Biochemist: How does a minibinder grip a surface where acidic and polar loops lie beside exposed hydrophobic side chains? That is the problem at this site on the DUF3768 domain-containing protein from Phyllobacteriaceae.

The target sequence is: MLDENLVKIRQLNDDLRIRRLGGTIVITAGIAGLGASAVTKTIAAIAAFDAFTPENDPNGEHDCAVMTVDGVKIIWKIDYYDLKRQFLSPDASDRNVTSRVMTVMRADEY

The starting binder is: MPLTTTELFRAAKSLASEHGYTLRAYRILDKYRAIVYAKSNGRLVAEIGPAEDLEELAEKLAEALERDLGIPAEEFRRRLEETRRELRRRRQ

Predicted complex (target, then binder):
Amino acid sequence: MLDENLVKIRQLNDDLRIRRLGGTIVITAGIAGLGASAVTKTIAAIAAFDAFTPENDPNGEHDCAVMTVDGVKIIWKIDYYDLKRQFLSPDASDRNVTSRVMTVMRADEY
Amino acid sequence: MPLTTTELFRAAKSLASEHGYTLRAYRILDKYRAIVYAKSNGRLVAEIGPAEDLEELAEKLAEALERDLGIPAEEFRRRLEETRRELRRRRQ
């Protein structure tokens, strides 16, 4: 049985991750230090990721994962803020009240 | 039967939601974590974990829900058992 809010949240997260729409993608110094080509490859690998399971995606939202790209272990994580980015979003399924941010970092920065 | 992520997180999320909170759960670098925040203002009220397995996380959740949200630990444990029975019935 699918929760309608869950379906909306998942779709919004996938739009950001796969299509770079509806939010902001931020990389850490550790990711930037890999070099521009590696950064591009990492973002593409994140967009292609589809190995979600109940164990690694317990919210069912497609909001984070740990993966390895060319031997580098990375984490990407989507957070839901209010529009001023002061607090968490009052409703992550509503893009009109949510500032959605995907942060890409090396696993050792977490 | 071992506890599953679906059983634990559905029960915890549902109970928190009924009390005006949003609970979100994670498994990152093989450790379990959760956060709880108030729906009314987005303020973080609890951080749970890291926990090495779901049983440890369930114990920490019961403690945090009682300590920080005022939800009796036995109410959470009852909700968890109800959720486990419901999910097992649906799989049959």

Structural biologist: Covering nonpolar surface generally pays, but any polar group buried along the way needs a partner to replace water. The starting binder meets the site mainly through its first helix, first two strands and nearby loops. All the structures and binding effects discussed here are computed, not measured.

Biochemist: What does T22I, in the binder's first strand, do?

Structural biologist: Predicted binding is essentially unchanged. T22 has no consistent partner, and isoleucine only grazes the target's S89 and P90. Elsewhere, binder R24 gains a hydrogen bond to the backbone of target I78 but approaches the like charge of target K77, and binder R27 leaves target E55. The substitution is not kept.

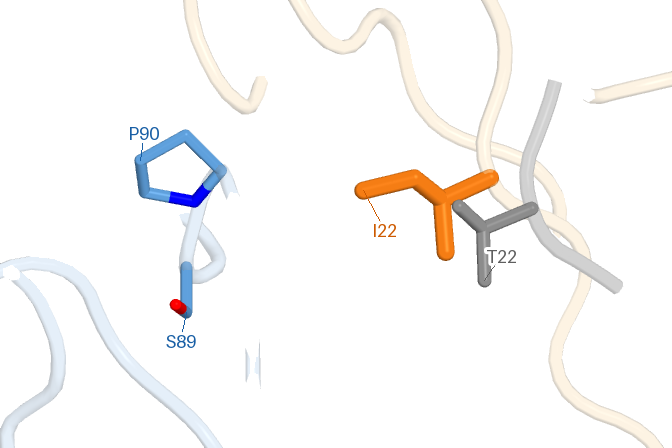
T22I near target S89 and P90, with the old side chain in gray, the new one in orange and target residues in blue. Throughout, dashed lines are the polar contacts of just the one model drawn; some don't hold up in repeat predictions, and the text doesn't count them.

Biochemist: And N41T, in a binder loop?

Structural biologist: The modelled interface holds about level. Both small polar side chains merely brush target F87. Binder L29 picks up target A107 while binder I28 loses target K77, and the starting design remains the best so far.

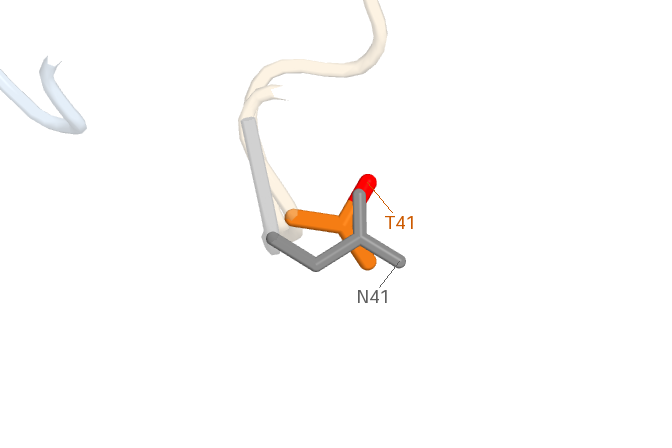
N41T, with no target residue near enough to be drawn.

Biochemist: What about Y37K together with G42I?

Structural biologist: The pair is predicted to diminish binding sharply. Binder Y37, in the second strand, rests against target L88, and the binder's loop residue G42 makes a backbone-to-backbone hydrogen bond with that same leucine. The mutant cannot be placed reliably. Lysine may be a poor partner for a nonpolar side chain, or isoleucine may resist a loop shape that glycine allows, but the two effects cannot be separated.

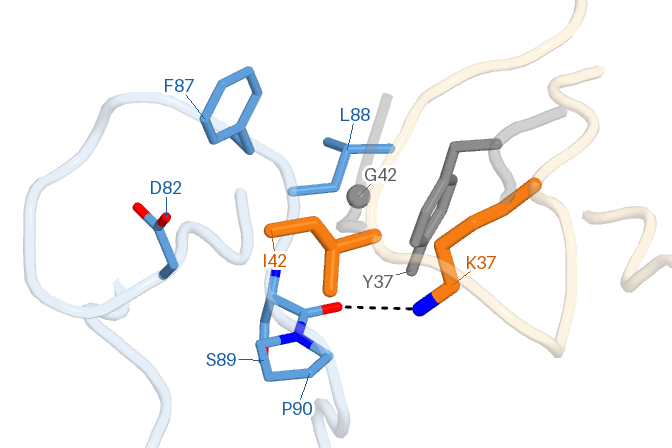
G42I and Y37K with target D82, F87, L88, S89 and P90.

Biochemist: How does R43Q, in that same loop, fare?

Structural biologist: It makes little difference to the predicted stability of the complex. Arginine lies against target F87, whereas the shorter, neutral glutamine hardly reaches it. Loosening that contact seems tolerable here, but the substitution is not carried forward.

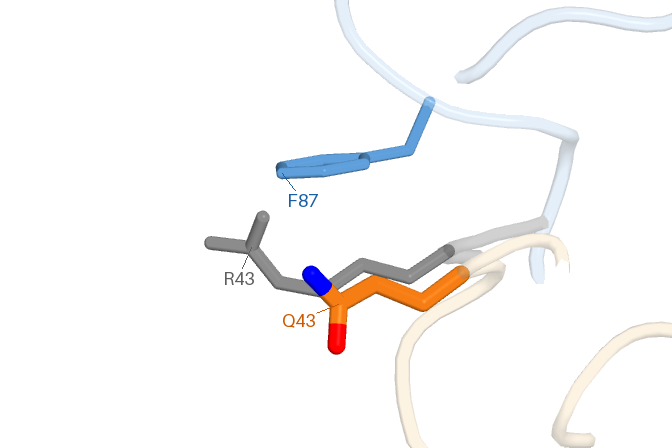
R43Q beside target F87.

Biochemist: Suppose A25Q is combined with Y37L?

Structural biologist: That is predicted to destabilize the complex severely. Binder A25, in the first strand, sits against target P58 and hydrogen-bonds through its backbone to target N59. Glutamine may crowd this close approach, while leucine may fail to replace the tyrosine ring against target L88. With no trustworthy bound arrangement for the mutant, both ideas remain guesses.

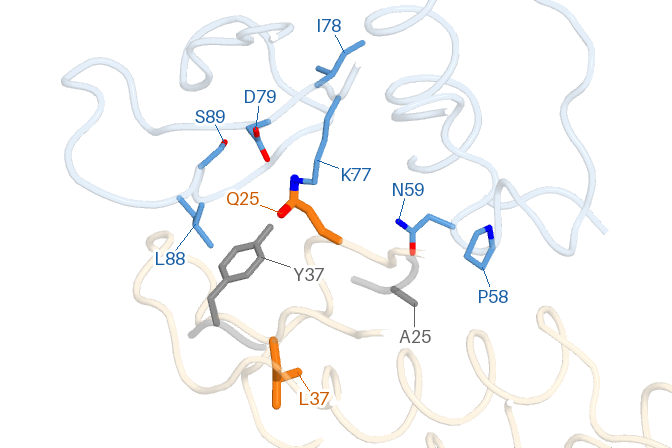
A25Q and Y37L laid onto the earlier design's pose, with target P58, N59, K77, I78, D79, L88 and S89.

Biochemist: What happens with T5V and N41T together?

Structural biologist: The modelled interface improves, and this mutant becomes the best design so far. In the binder's first helix, T5 hydrogen-bonds to the backbone of target P54 and touches target E55. Valine gives up that bond, keeps E55 and adds target P58, whose nonpolar ring plausibly prefers a methyl to a hydroxyl. Binder T41 still only skims target F87. Since N41T alone changes little, T5V is the likelier cause, though both are carried forward.

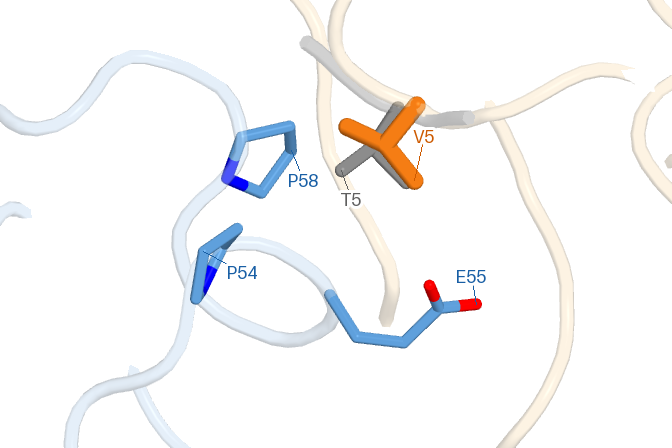
T5V with target P54, E55 and P58.

Biochemist: On that background, what does R33A do in the second strand?

Structural biologist: It is predicted to diminish binding greatly. Arginine leans on target Y110, while alanine has no lasting contact with the target. Binder R27 gains a contact with target N56, evidently without compensating. A lone methyl may be too small to support this part of the interface, so R33 stays.

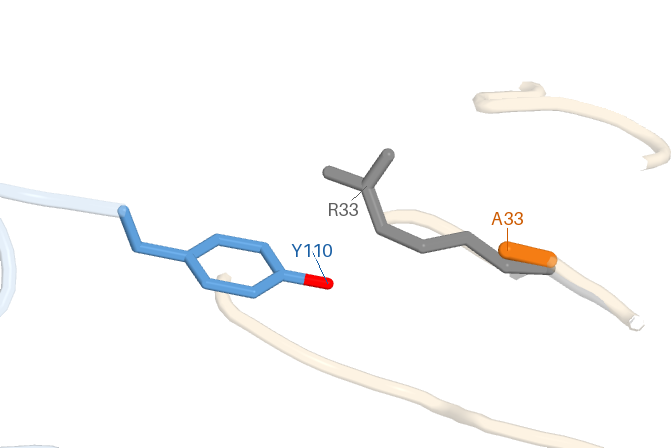
R33A near target Y110.

Biochemist: And I28E with T41M?

Structural biologist: The modelled interface deteriorates badly, leaving no dependable placement. Binder I28, in the first strand, covers target C64 and Y110, and burying a carboxylate there would probably be costly. That makes I28E my stronger suspect, given how lightly binder T41 meets target F87, but methionine may contribute.

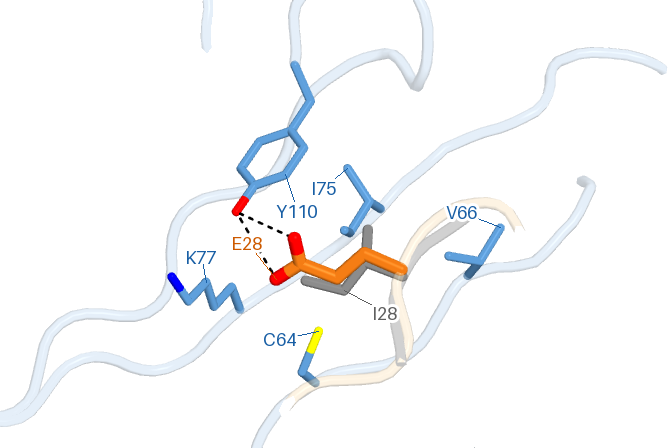
I28E among target C64, V66, I75, K77 and Y110.

Biochemist: What does R33L give?

Structural biologist: Leucine is predicted to boost binding strongly, giving a new best design so far. It only grazes target Y110, so direct contact does not explain the gain. Elsewhere, binder T22 now meets target L88 and binder L29 meets target A107, while binder R27 leaves target E55. Perhaps leucine supplies bulk that alanine lacks, without arginine's length and charge, and lets the strands settle better.

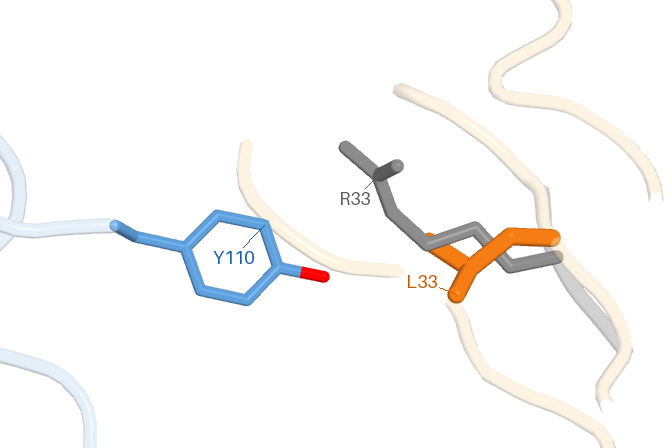
R33L near target Y110.

Biochemist: With L33 in place, how about R43V?

Structural biologist: The complex is predicted to be much less stable. Valine still contacts target F87, as arginine does, but binder T22 loses target L88 and binder Y26 loses target C64. Glutamine is tolerated here in the starting design, so lost charge alone is an unconvincing explanation. Valine's branching near the backbone may instead strain the loop.

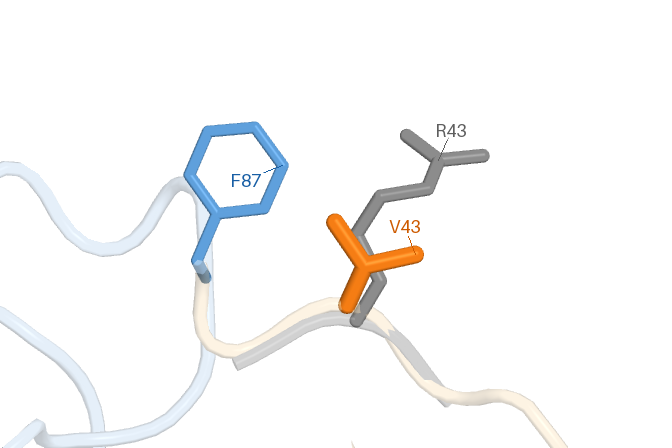
R43V beside target F87.

Biochemist: What if the first strand takes both R24G and A25R?

Structural biologist: Predicted binding falls steeply, and the mutant has no convincing position on the target. Binder R24 normally touches target N59 and forms salt bridges with target E61 and D63. Glycine cannot make those, and an arginine one step along a strand points the opposite way, where it may crowd target P58. Either substitution could be responsible.

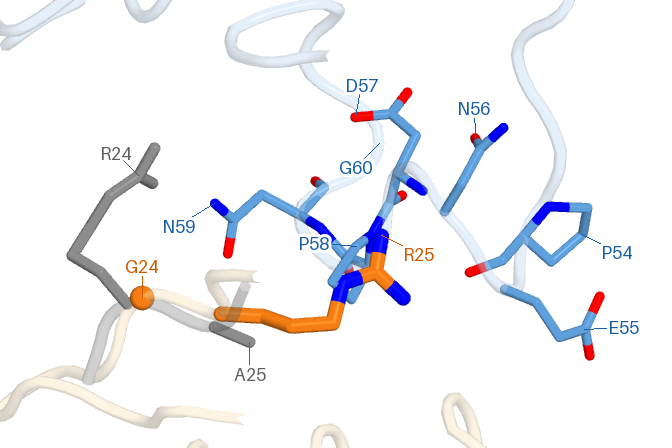
R24G and A25R laid onto the earlier design's pose, with target P54, E55, N56, D57, P58, N59 and G60.

Biochemist: How do A25L and R43E behave together?

Structural biologist: They are predicted to destabilize the complex substantially. Leucine retains alanine's contacts with target P58 and N59, and glutamate still lies against target F87. However, binder K13 loses its hydrogen bond to N59, which binder F9 now touches, and binder Y26 loses target C64. Extra bulk may shift the fit, or the charge reversal may be unfavorable; the contacts do not settle which.

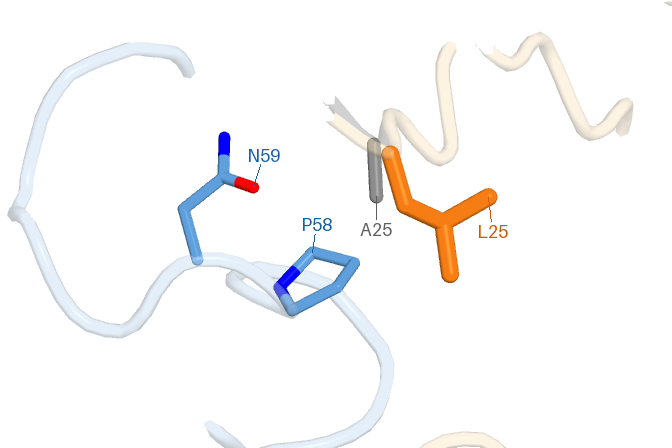
A25L with target P58 and N59.

Biochemist: And L33M with G42F?

Structural biologist: Here the modelled interface deteriorates drastically, and no reliable complex emerges. Phenylalanine may distort the loop where binder G42 bonds to the backbone of target L88. Methionine replaces a leucine that only brushes target Y110, but that position is sensitive too, so I cannot assign the loss.

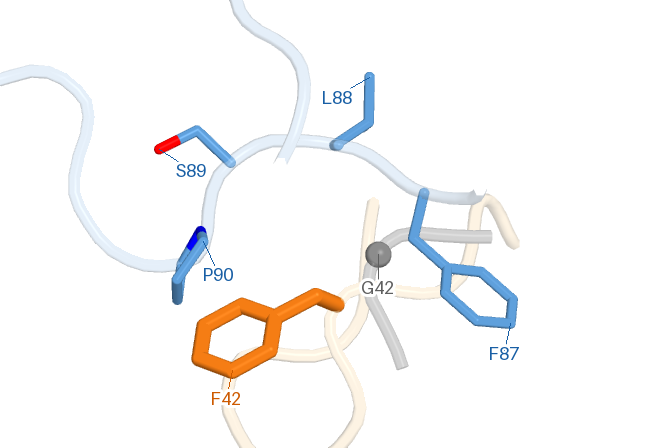
G42F with target F87, L88, S89 and P90.

Biochemist: What does A25Y do on its own?

Structural biologist: It is predicted to diminish binding severely. Alanine fits against target P58 while its backbone bonds to target N59, whereas the tyrosine mutant finds no credible placement. This time the effect belongs to one substitution, and it suggests there is too little room for a large side chain. That fits the paired mutants carrying glutamine, arginine or leucine here.

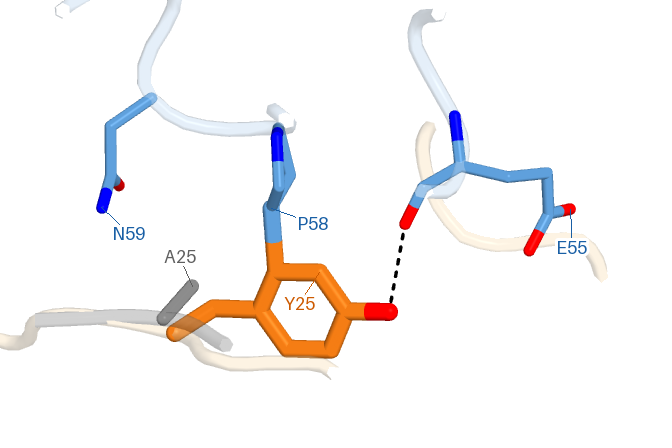
A25Y with target E55, P58 and N59.

Biochemist: Further along that strand, what about R27N?

Structural biologist: It is predicted to stabilize the complex, and the mutant becomes the best design so far. Arginine rests against target N56, whereas asparagine hydrogen-bonds to both the backbone and the side chain of target E55. A short amide apparently suits this acidic loop better than a long, flexible cation. Binder I28 also gains target I75, although binder Y26 loses target C64.

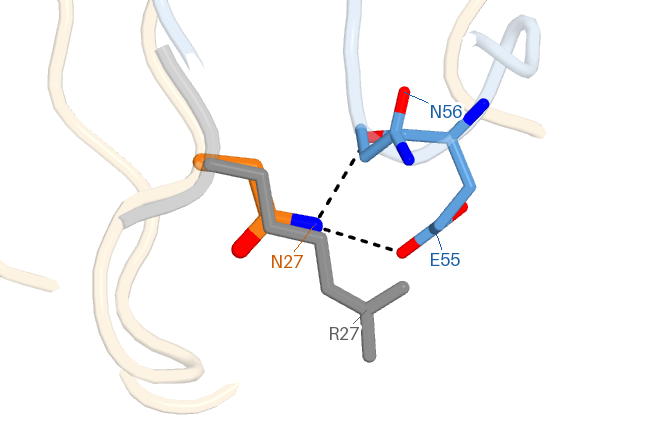
R27N with target E55 and N56.

Biochemist: What follows from adding R24N and L29F?

Structural biologist: Predicted binding is greatly diminished, with no well-defined complex. Asparagine lacks the charge for binder R24's salt bridges to target E61 and D63, and may not reach target N59 and Y80. The binder's loop residue L29 nestles among target V66, I75, A107 and Y110, where a rigid phenyl ring might not fit. Their separate costs are unknown.

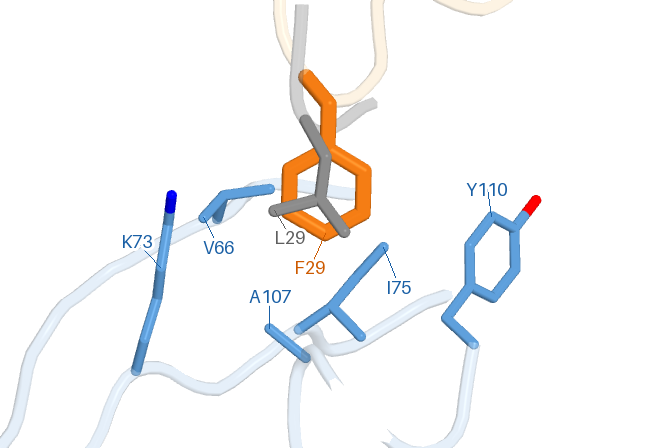
L29F among target V66, K73, I75, A107 and Y110.

Biochemist: And I28L?

Structural biologist: The modelled interface is about as good as before. Leucine keeps target C64 and Y110 and trades target I75 for A65 and V66, while binder Y26 regains C64. The patch seems to accept either aliphatic shape, and I28 is retained.

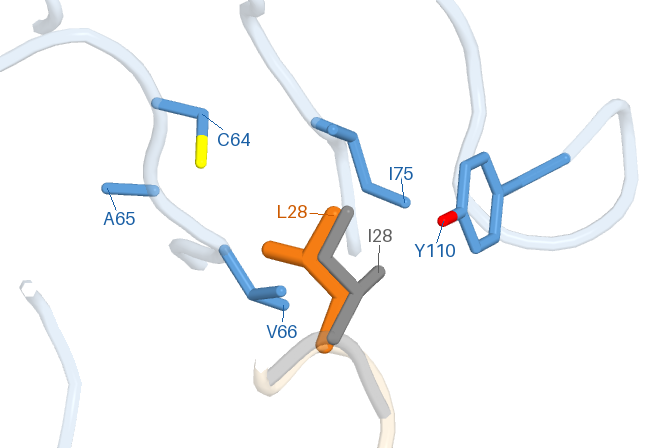
I28L among target C64, A65, V66, I75 and Y110.

Biochemist: Which design is best overall?

Structural biologist: The one carrying T5V, R27N, R33L and N41T, which is predicted to bind far better than the start and has a confidently modelled interface.

Its sequence is: MPLTVTELFRAAKSLASEHGYTLRAYNILDKYLAIVYAKSTGRLVAEIGPAEDLEELAEKLAEALERDLGIPAEEFRRRLEETRRELRRRRQ

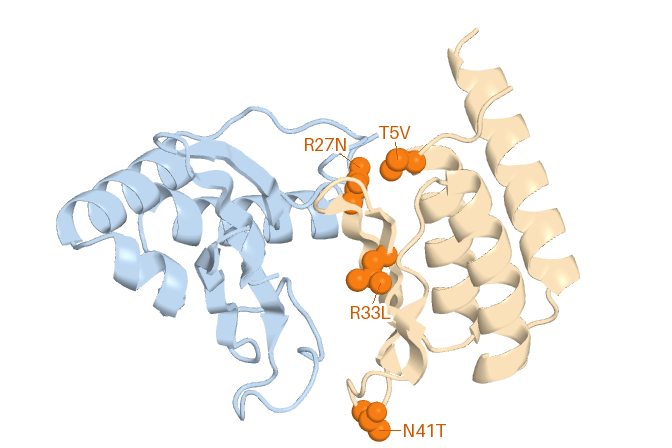
The whole final complex, with the target in pale blue, the binder in pale orange and side chains that differ from the start as orange spheres.

Biochemist: So what does this target want from a binder?

Structural biologist: The predictions favor nonpolar contact around target P58, supplied by binder V5, F9 and a small A25. The polar groups nearby take matched partners: binder N27 and Y32 hydrogen-bond to target E55, binder K13 does so to target N59, and binder R24 pairs with target E61 and D63.

Aliphatic side chains at binder positions 28 and 29 cover the target's hydrophobic patch around I75 and Y110, and leucine is favored at binder position 33, perhaps indirectly. Binder T22, Y37 and the G42 backbone hold target L88, while binder R43 covers target F87.

The clearest things to avoid in the binder are bulk at 25, alanine at 33 and valine at 43. Less certainly, because the evidence comes from paired substitutions, the predictions also favor keeping R24, L29, Y37 and G42, and leaving position 28 uncharged.